# Nanobody contacts on a VOC family protein from Actinomycetes

Trp27 is the most distinctive residue of this site: a broad aromatic side chain on a strand of the target, with Gln37 and Ile39 on strands nearby. Around it lie the loop residues Gln24 and Cys25, a loop carrying Thr47, Arg48 and Arg49, and helical residues including Met43, Pro50, Glu51, Ile53, Met56 and Met57. The surface is largely apolar, with polar and charged groups along its loops.

The target is a VOC family protein from Actinomycetes, and the sequence may be one domain of it. The binder is a nanobody. Both chains are numbered sequentially, so the binder's numbers follow no antibody scheme. Structures and binding effects alike were calculated, not measured.

Target sequence: MLCRDEGEIDAYWANLSHVPDSEQCGWCKDRFGISWQIIPENMADLTRRPEQIGVMMGQKKIVIEELENA

Starting binder, the first template: QVQLVESGGGLVQAGGSLRLSCAASGATDSLYAMTWFRQAPGKEREFVAAVLWEDGSTTYLPSVKGRFTISRDNAKNTVYLQMSSLKPEDTAVYYCGGFGLGYGDGLRMAPYWGQGTQVTVSS

Here is the predicted structure of the unmutated complex.
Amino acid sequence: MLCRDEGEIDAYWANLSHVPDSEQCGWCKDRFGISWQIIPENMADLTRRPEQIGVMMGQKKIVIEELENA
Amino acid sequence: QVQLVESGGGLVQAGGSLRLSCAASGATDSLYAMTWFRQAPGKEREFVAAVLWEDGSTTYLPSVKGRFTISRDNAKNTVYLQMSSLKPEDTAVYYCGGFGLGYGDGLRMAPYWGQGTQVTVSS
Repeated sequence: MLCRDEGEIDAYWANLSHVPDSEQCGWCKDRFGISWQIIPENMADLTRRPEQIGVMMGQKKIVIEELENA
Repeated sequence: QVQLVESGGGLVQAGGSLRLSCAASGATDSLYAMTWFRQAPGKEREFVAAVLWEDGSTTYLPSVKGRFTISRDNAKNTVYLQMSSLKPEDTAVYYCGGFGLGYGDGLRMAPYWGQGTQVTVSS
């Protein structure tokens, strides 16, 4: 799932994520056990520096602002 | 699709050194970055160090900077964490993490984690 902004990420995450222990790096699992990755369209630009990778690998839902400020 | 195996953990006295290794196998061509995280009892998993595969750039947790060094051996698909001047607060299970990018049906990010290796620093 490629999202345009934080609002779209938040909306998909709220609808899809049903298994908290499965949440990592934008991945979640829905109520049927299907895995989804919910990421911004510009994720490649947000993962160019090692600081950004460190932040991202610690995230569950992707938070764009945390990657921009890394 | 990528397997990560840590080694090199153990018991060491304060002020001592250890070198952790993380061997990557499988579809390693997709790896973009390698990381070390650690988790002490009762705490959340904490970032320690990262290295980008392409250009070798690195970053470190401030409290380990100058004491720990992440490095890689491209020929062996292995990353190392050289830990020096160890302190009791460095006691944790250390996890190797990998980050892969896939471009099949669009961009996919794949985190990979090893099993962890225990590091115990006695005072």

In the starting model, the binder's CDR1 and CDR2 covered the target's Thr47 to Ile53 stretch. Its CDR3 lay over Trp27, Gln37 and the methionines, and binder Met109 made main-chain hydrogen bonds to Trp27 and Gln37.

Variant 1. The mutations were p.Ser57Asp, p.Gly102Asp and p.Met109Ala. Ser57 had packed against target Pro50, Gly102 had no steady contact, and the Met109 side chain had lain on Gln37, Ile39 and Met43. The result was a predicted gain, and the triple mutant became the template. Asp57 stayed on Pro50, Asp102 still touched nothing steadily, and Ala109 kept the main-chain bonds to Trp27 and Gln37. The contacts do not show which mutation helped.

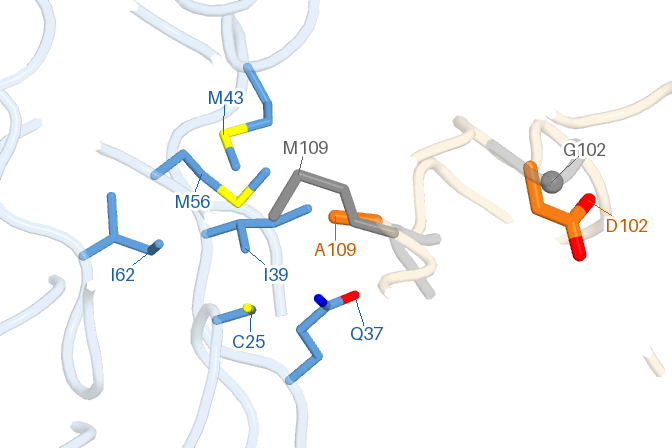
Close-up of p.Met109Ala and p.Gly102Asp, with the old side chains gray, the new ones orange and target residues including Gln37, Ile39 and Met43 blue. Here and below, any dashes link polar atoms that lie close in one sampled model; the text follows the consensus of the predictions, so the two can differ.

Variant 2. Three mutations came together: p.Tyr32Phe, p.Ala33His and p.Pro111Arg. Tyr32 had hydrogen-bonded to Thr47 and packed on Ile53, Ala33 had also rested on Ile53, and Pro111 had covered Cys25. The calculation strongly disfavored the set, and the template stood. The modelled placement was too uncertain to read new contacts. Losing the tyrosine hydroxyl may have contributed, but the three effects cannot be separated.

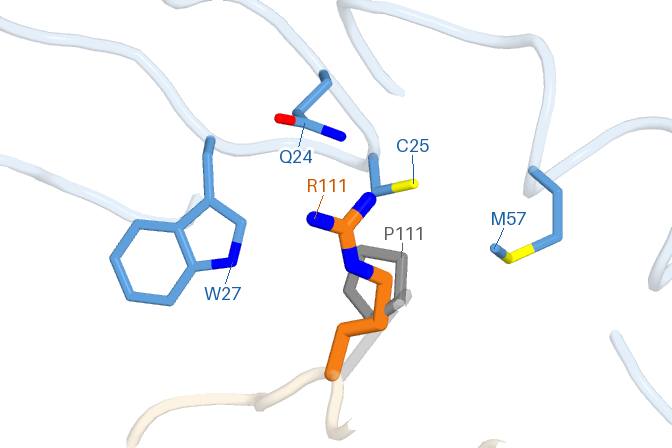
Close-up of p.Pro111Arg near target residues Gln24, Cys25, Trp27 and Met57.

Variant 3. Here p.Thr58Leu stood alone, replacing a CDR2 threonine that only grazed target Pro50. The variant was much less likely to bind, by the model, and was set aside. Leu58 had no steady contact, and the whole binder settled in a different pose. So slight an original contact does not explain so large a loss.

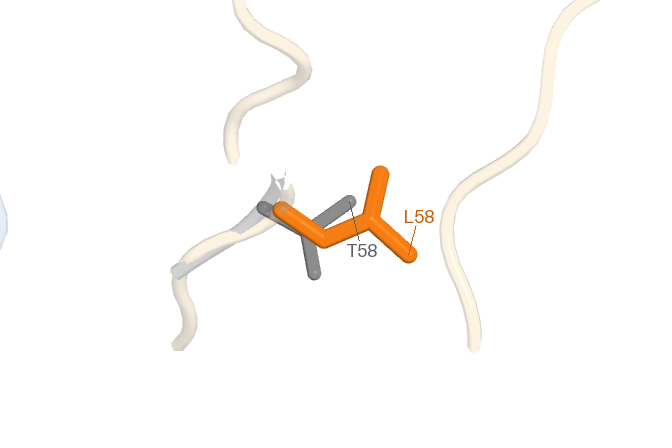
Close-up of p.Thr58Leu, with the old binder laid onto the new pose and no target residue close enough to be drawn.

Variant 4. This one combined p.Ala33Trp, p.Ala50Val and p.Leu101Val. Ala33 had packed on Ile53, binder Ala50 on target Pro50, and Leu101 on Ala44. A large predicted loss followed, leaving the template in place. Trp33 gained a hydrogen bond to Thr47 and spread over Ile53, Met56 and Met57, but the pose shifted, Tyr32 lost its contacts and Val101 had none. The bulk of tryptophan may have forced the shift, though the other two mutations could have shared in it.

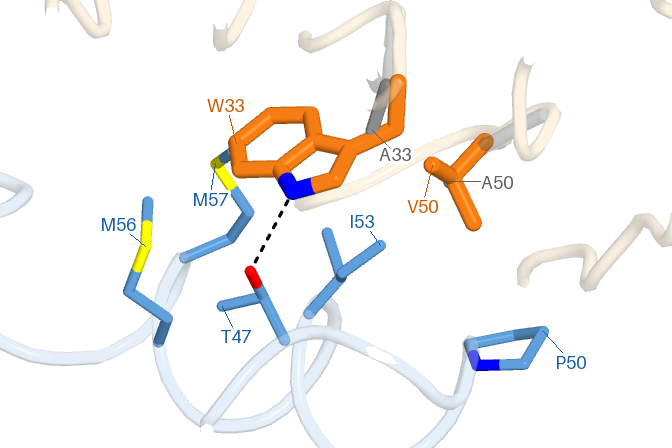
Close-up of p.Ala33Trp and p.Ala50Val, with the old binder laid onto the new pose, near target residues Thr47, Pro50, Ile53, Met56 and Met57.

Variant 5. The pair was p.Thr59Met and p.Leu101Ala. Thr59 had packed on target Pro50 and Glu51, and Leu101 on Ala44. Together they were predicted to diminish binding severely, so neither was kept. No trustworthy placement emerged from the model. Methionine cannot offer the hydroxyl of threonine beside Glu51, which is one possible factor, but the smaller residue at 101 is another.

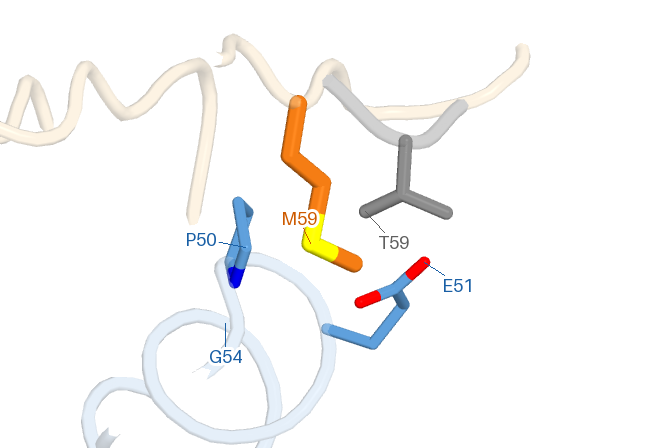
Close-up of p.Thr59Met near target residues Pro50, Glu51 and Gly54.

Variant 6. The single mutation p.Leu52Val trimmed a CDR2 side chain that had packed on target Pro50. It was disfavored by the calculation, and the template did not change. Val52 still reached Pro50, while Leu107, in CDR3, lost its contact with Met43. The shorter side chain probably filled the space less well.

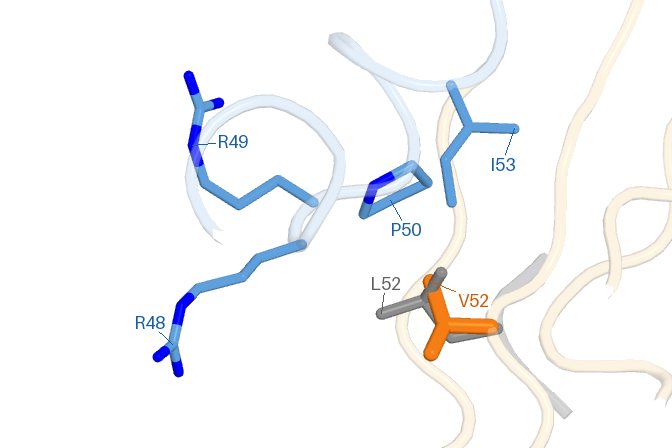
Close-up of p.Leu52Val near target residues Arg48, Arg49, Pro50 and Ile53.

Variant 7. With p.Phe99Leu, a CDR3 ring that had packed on Thr47, Ile53 and Met56 gave way to a smaller apolar side chain. This was a predicted gain, and Leu99 entered the template. It kept Ile53 and Met56 but left Thr47. Elsewhere, Thr59 gained a hydrogen bond to Glu51 and Pro111 packed on Gln24, while Leu101 and Leu107 lost Ala44 and Leu2. The smaller residue may simply have fitted better.

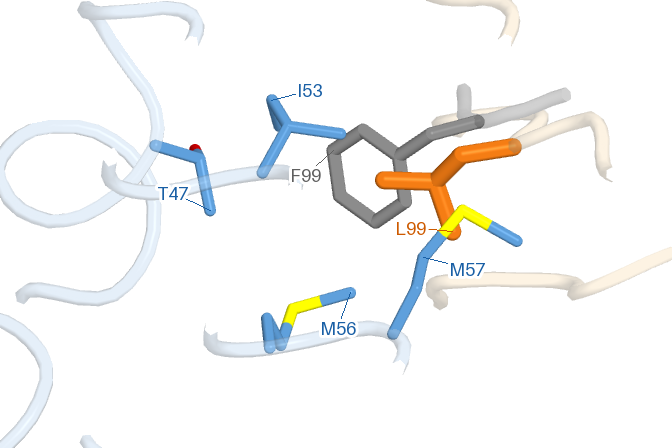
Close-up of p.Phe99Leu near target residues Thr47, Ile53, Met56 and Met57.

Variant 8. Position 58 was tested again, with p.Thr58Tyr replacing the threonine that grazed target Pro50. The calculation saw no clear change, and Thr58 was retained. Tyr58 also only grazed Pro50, while binder Ala50 now packed there and Pro111 reached Trp27. The ring probably remained at the margin of the interface.

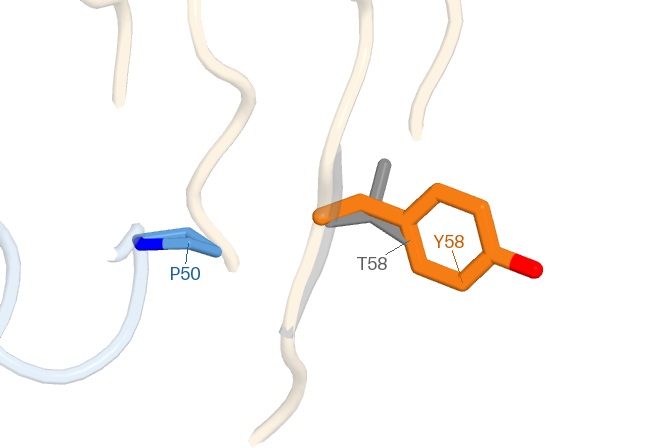
Close-up of p.Thr58Tyr near target Pro50.

Variant 9. The mutations p.Asp57Ser, p.Leu99Phe and p.Ala109Met restored the starting residues at three positions, with Asp102 left in place. Asp57 had packed on Pro50 and Leu99 on Ile53 and Met56, while Ala109 had made only its main-chain bonds. The set was less likely to bind, by the model, and was dropped. Phe99 added Met57, and Met109 added Gln37 and Met43, so the contacts alone do not account for the loss.

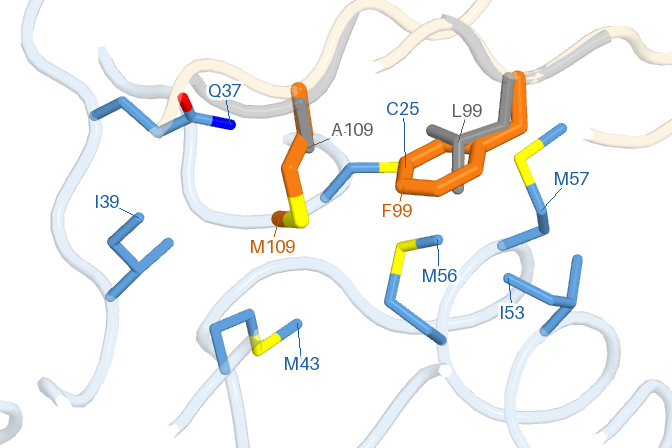
Close-up of p.Ala109Met and p.Leu99Phe near target residues including Gln37, Met43, Ile53 and Met56.

Variant 10. In p.Leu52Ser, a small polar residue replaced the leucine that had packed on target Arg49 and Pro50. A large predicted loss resulted, and Leu52 stayed. Ser52 merely brushed Arg48, and Leu99 lost Ile53, although binder Ala50 gained Pro50. Serine is too small and polar to replace leucine's apolar contact, which likely explains much of the effect.

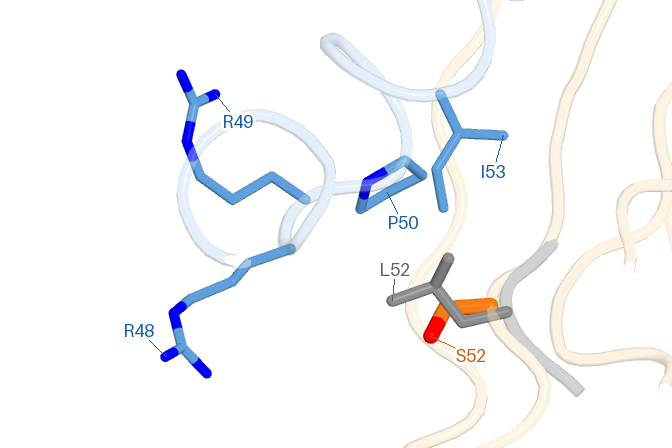
Close-up of p.Leu52Ser near target residues Arg48, Arg49, Pro50 and Ile53.

Variant 11. The mutation p.Arg108Lys altered a CDR3 residue that had packed on Trp27. Predicted binding was essentially level, and the arginine was kept. Lys108 left Trp27 and only skimmed Gln37, while Tyr32 packed on Thr47. Both side chains are long and positively charged, which may be why the exchange was tolerated.

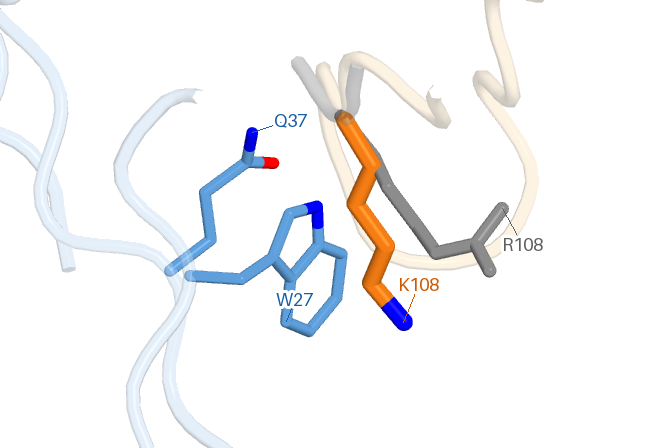
Close-up of p.Arg108Lys near target residues Trp27 and Gln37.

Variant 12. This variant joined p.Tyr32Ala to p.Leu52Trp. The Tyr32 side chain had hydrogen-bonded to the Thr47 backbone and packed on Ile53; Leu52 had covered Arg49 and Pro50. The pair was strongly disfavored by the calculation and went no further. Ala32 had no steady contact, Trp52 moved to Thr47 and Ile53, and Thr59 lost its bond to Glu51. Alanine cannot replace tyrosine's ring or hydroxyl, but the tryptophan may have done as much harm.

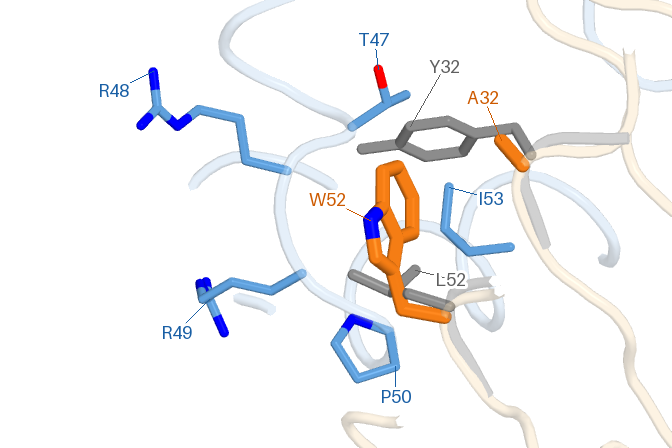
Close-up of p.Leu52Trp and p.Tyr32Ala near target residues Thr47, Arg48, Arg49, Pro50 and Ile53.

Variant 13. At the same CDR3 arginine on Trp27, p.Arg108Leu removed the charge. The model gave a predicted loss, and Arg108 remained in the template. Leu108 packed on Gln37 and Met43 and made a main-chain bond to Gln37, but Ala109 lost its own bond there and Thr59 lost Glu51. Swapping a charged side chain for an apolar one seems to have rearranged this part of CDR3.

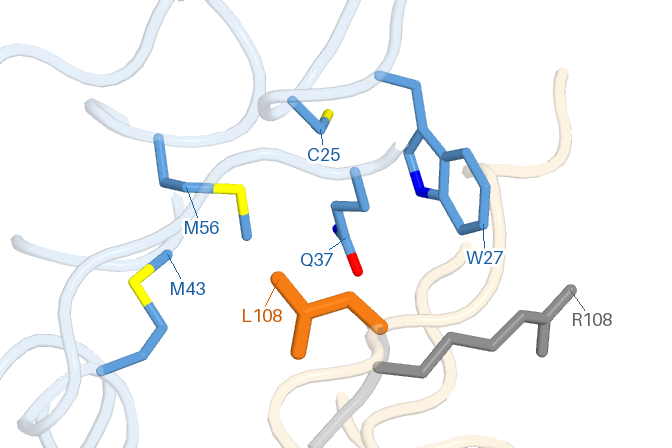
Close-up of p.Arg108Leu near target residues Cys25, Trp27, Gln37, Met43 and Met56.

Variant 14. The three mutations were p.Ala33Arg, p.Leu52Val and p.Thr58Ser. Ala33 had packed on Ile53, Leu52 on Arg49 and Pro50, and Thr58 had just met Pro50. Together they were predicted to diminish binding greatly, and none was adopted. The new contacts could not be modelled reliably. A long, charged Arg33 suits apolar Ile53 poorly, a plausible contributor that was not isolated.

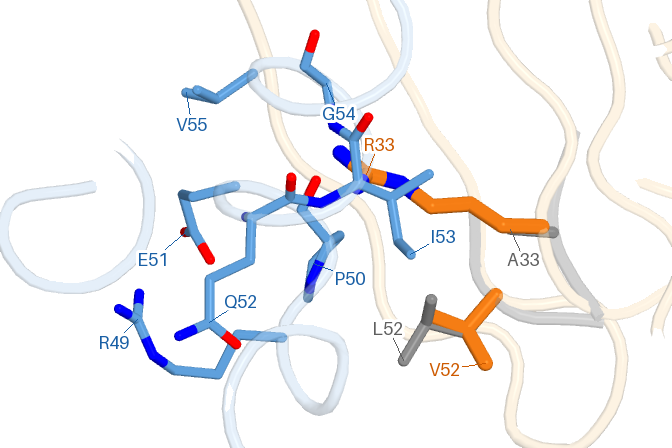
Close-up of p.Ala33Arg and p.Leu52Val, with the variant laid onto the earlier design's pose, near target residues including Arg49, Pro50, Glu51 and Ile53.

Variant 15. The change was p.Leu107Ile, at a CDR3 residue that had packed on target Ile39 and Met43. Binding was predicted to hold steady, and the leucine was retained. Ile107 packed on the same two residues, as might be expected of an apolar side chain of equal size.

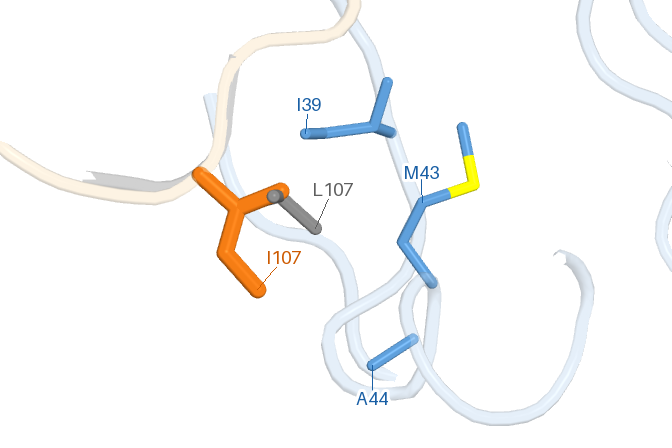
Close-up of p.Leu107Ile near target residues Ile39, Met43 and Ala44.

Variant 16. Two CDR3 mutations were paired, p.Leu99Ile and p.Ala109Phe. Leu99 had packed on Ile53 and Met56, and Ala109 had relied on main-chain bonds to Trp27 and Gln37. The pair was predicted to boost binding and became the template. Ile99 moved onto Met56 and Met57, and Phe109 kept the main-chain bonds while its ring covered Met43, Thr47 and Met56. Leu107 lost Ile39 and Met43. The added apolar surface of phenylalanine may have helped, but the two effects were not separated.

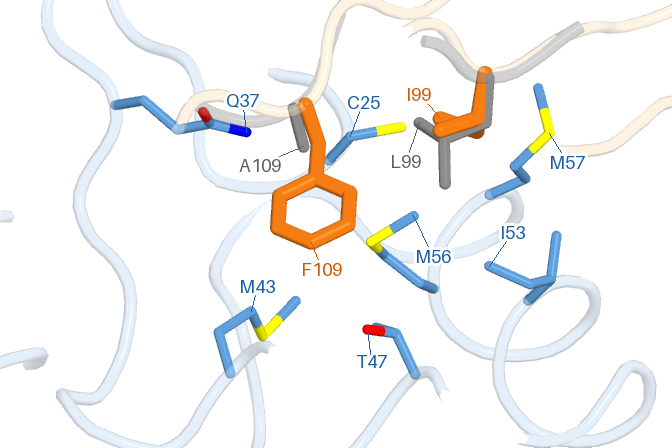
Close-up of p.Ala109Phe and p.Leu99Ile near target residues including Gln37, Met43, Thr47, Met56 and Met57.

Variant 17. Here p.Tyr32Met accompanied p.Thr59Ser. Tyr32 had bonded to the Thr47 backbone and packed on Ile53; Thr59 had packed on Pro50 and Glu51 and hydrogen-bonded to Glu51. The calculation favored neither version clearly, and the template was kept. Met32 still packed on Ile53, and Ser59 hydrogen-bonded to the backbone of Pro50 and Glu51. Serine's retained hydroxyl may have helped to offset the bond lost at position 32.

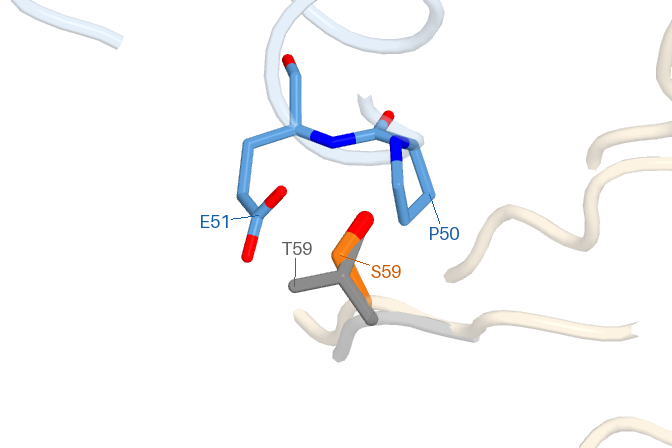
Close-up of p.Thr59Ser near target residues Pro50 and Glu51.

Variant 18. The set was p.Leu52Phe, p.Thr58Pro and p.Gly97Asn. Leu52 had packed on Arg49 and Pro50, Thr58 had grazed Pro50, and Gly97 had lightly met Met57. A large predicted loss ruled the set out. The model could not place it dependably, so no one mutation can be blamed.

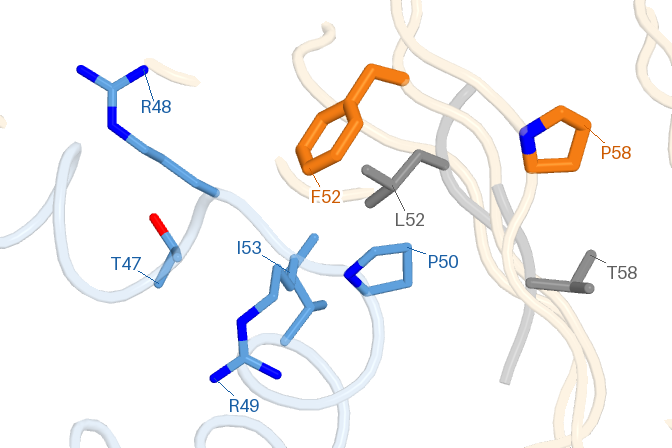
Close-up of p.Leu52Phe and p.Thr58Pro near target residues Thr47, Arg48, Arg49, Pro50 and Ile53.

Variant 19. Finally, p.Ile99Trp enlarged the CDR3 residue that had packed on Met56 and Met57. It was less likely to bind, by the model, and Ile99 was kept. Trp99 spread across Cys25, Met43, Ile53, Met56 and Met57, yet Phe109 lost Thr47, Thr35 lost Met57 and Thr59 lost its bond to Glu51. The larger ring system probably crowded its neighbors.

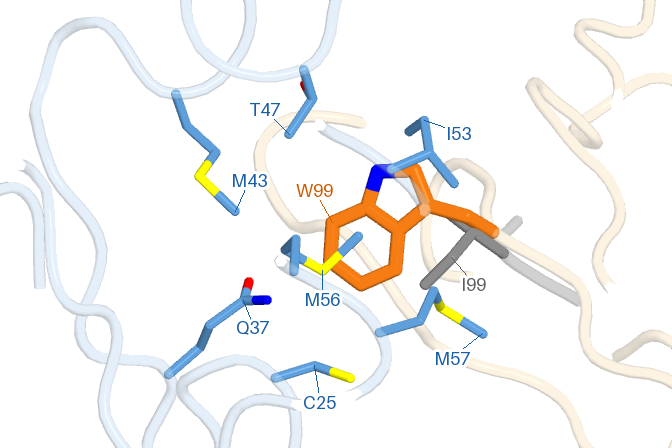
Close-up of p.Ile99Trp near target residues including Cys25, Met43, Ile53, Met56 and Met57.

The best design overall was therefore the template set by variant 16, with a large predicted gain over the starting binder. It carried Asp57, Ile99, Asp102 and Phe109.

Final binder: QVQLVESGGGLVQAGGSLRLSCAASGATDSLYAMTWFRQAPGKEREFVAAVLWEDGDTTYLPSVKGRFTISRDNAKNTVYLQMSSLKPEDTAVYYCGGIGLDYGDGLRFAPYWGQGTQVTVSS

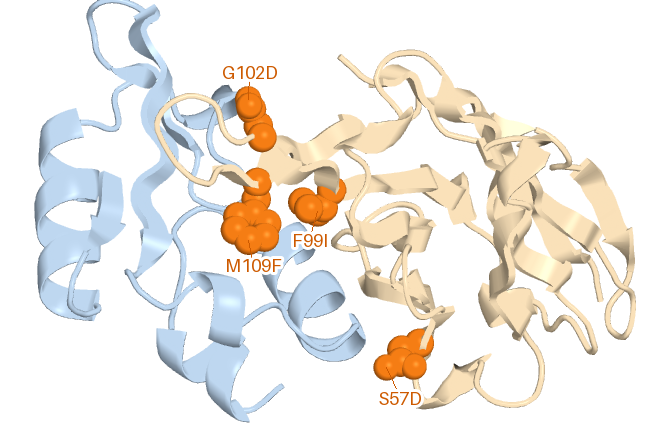
The whole final complex, with the target pale blue, the binder pale orange and the side chains that differ from the start shown as orange spheres.

## What this site asks of a binder

The predictions favored an apolar CDR3 core over the target's methionines. At position 99, leucine did better than phenylalanine and tryptophan did worse than isoleucine, so a mid-sized aliphatic side chain looked best. At 109, methionine, alanine and phenylalanine all kept the main-chain bonds to Trp27 and Gln37. Phenylalanine was in the best design, though it arrived together with Ile99.

Leu52 deserved protection: valine cost predicted binding and serine cost much more, while phenylalanine and tryptophan failed only in company. Position 108 accepted arginine or lysine but not leucine. Position 107 took leucine or isoleucine equally.

Near Pro50 and Glu51, a small hydroxyl residue at 59 was favored, with serine tolerated beside Met32. Position 58 was unpredictable, since tyrosine was neutral and leucine very costly. At 33, every larger replacement came in a set with a large predicted loss, so keeping alanine was the cautious choice. Tyr32 offered a useful bond to Thr47, but its loss was tolerated in one pairing. The value of Asp57 and Asp102 was never isolated.

The main things to avoid were excess bulk at 99, a shortened or polar residue at 52, and the assumption that wider contact means stronger binding: Trp99 touched more of the target and was still predicted to bind less well.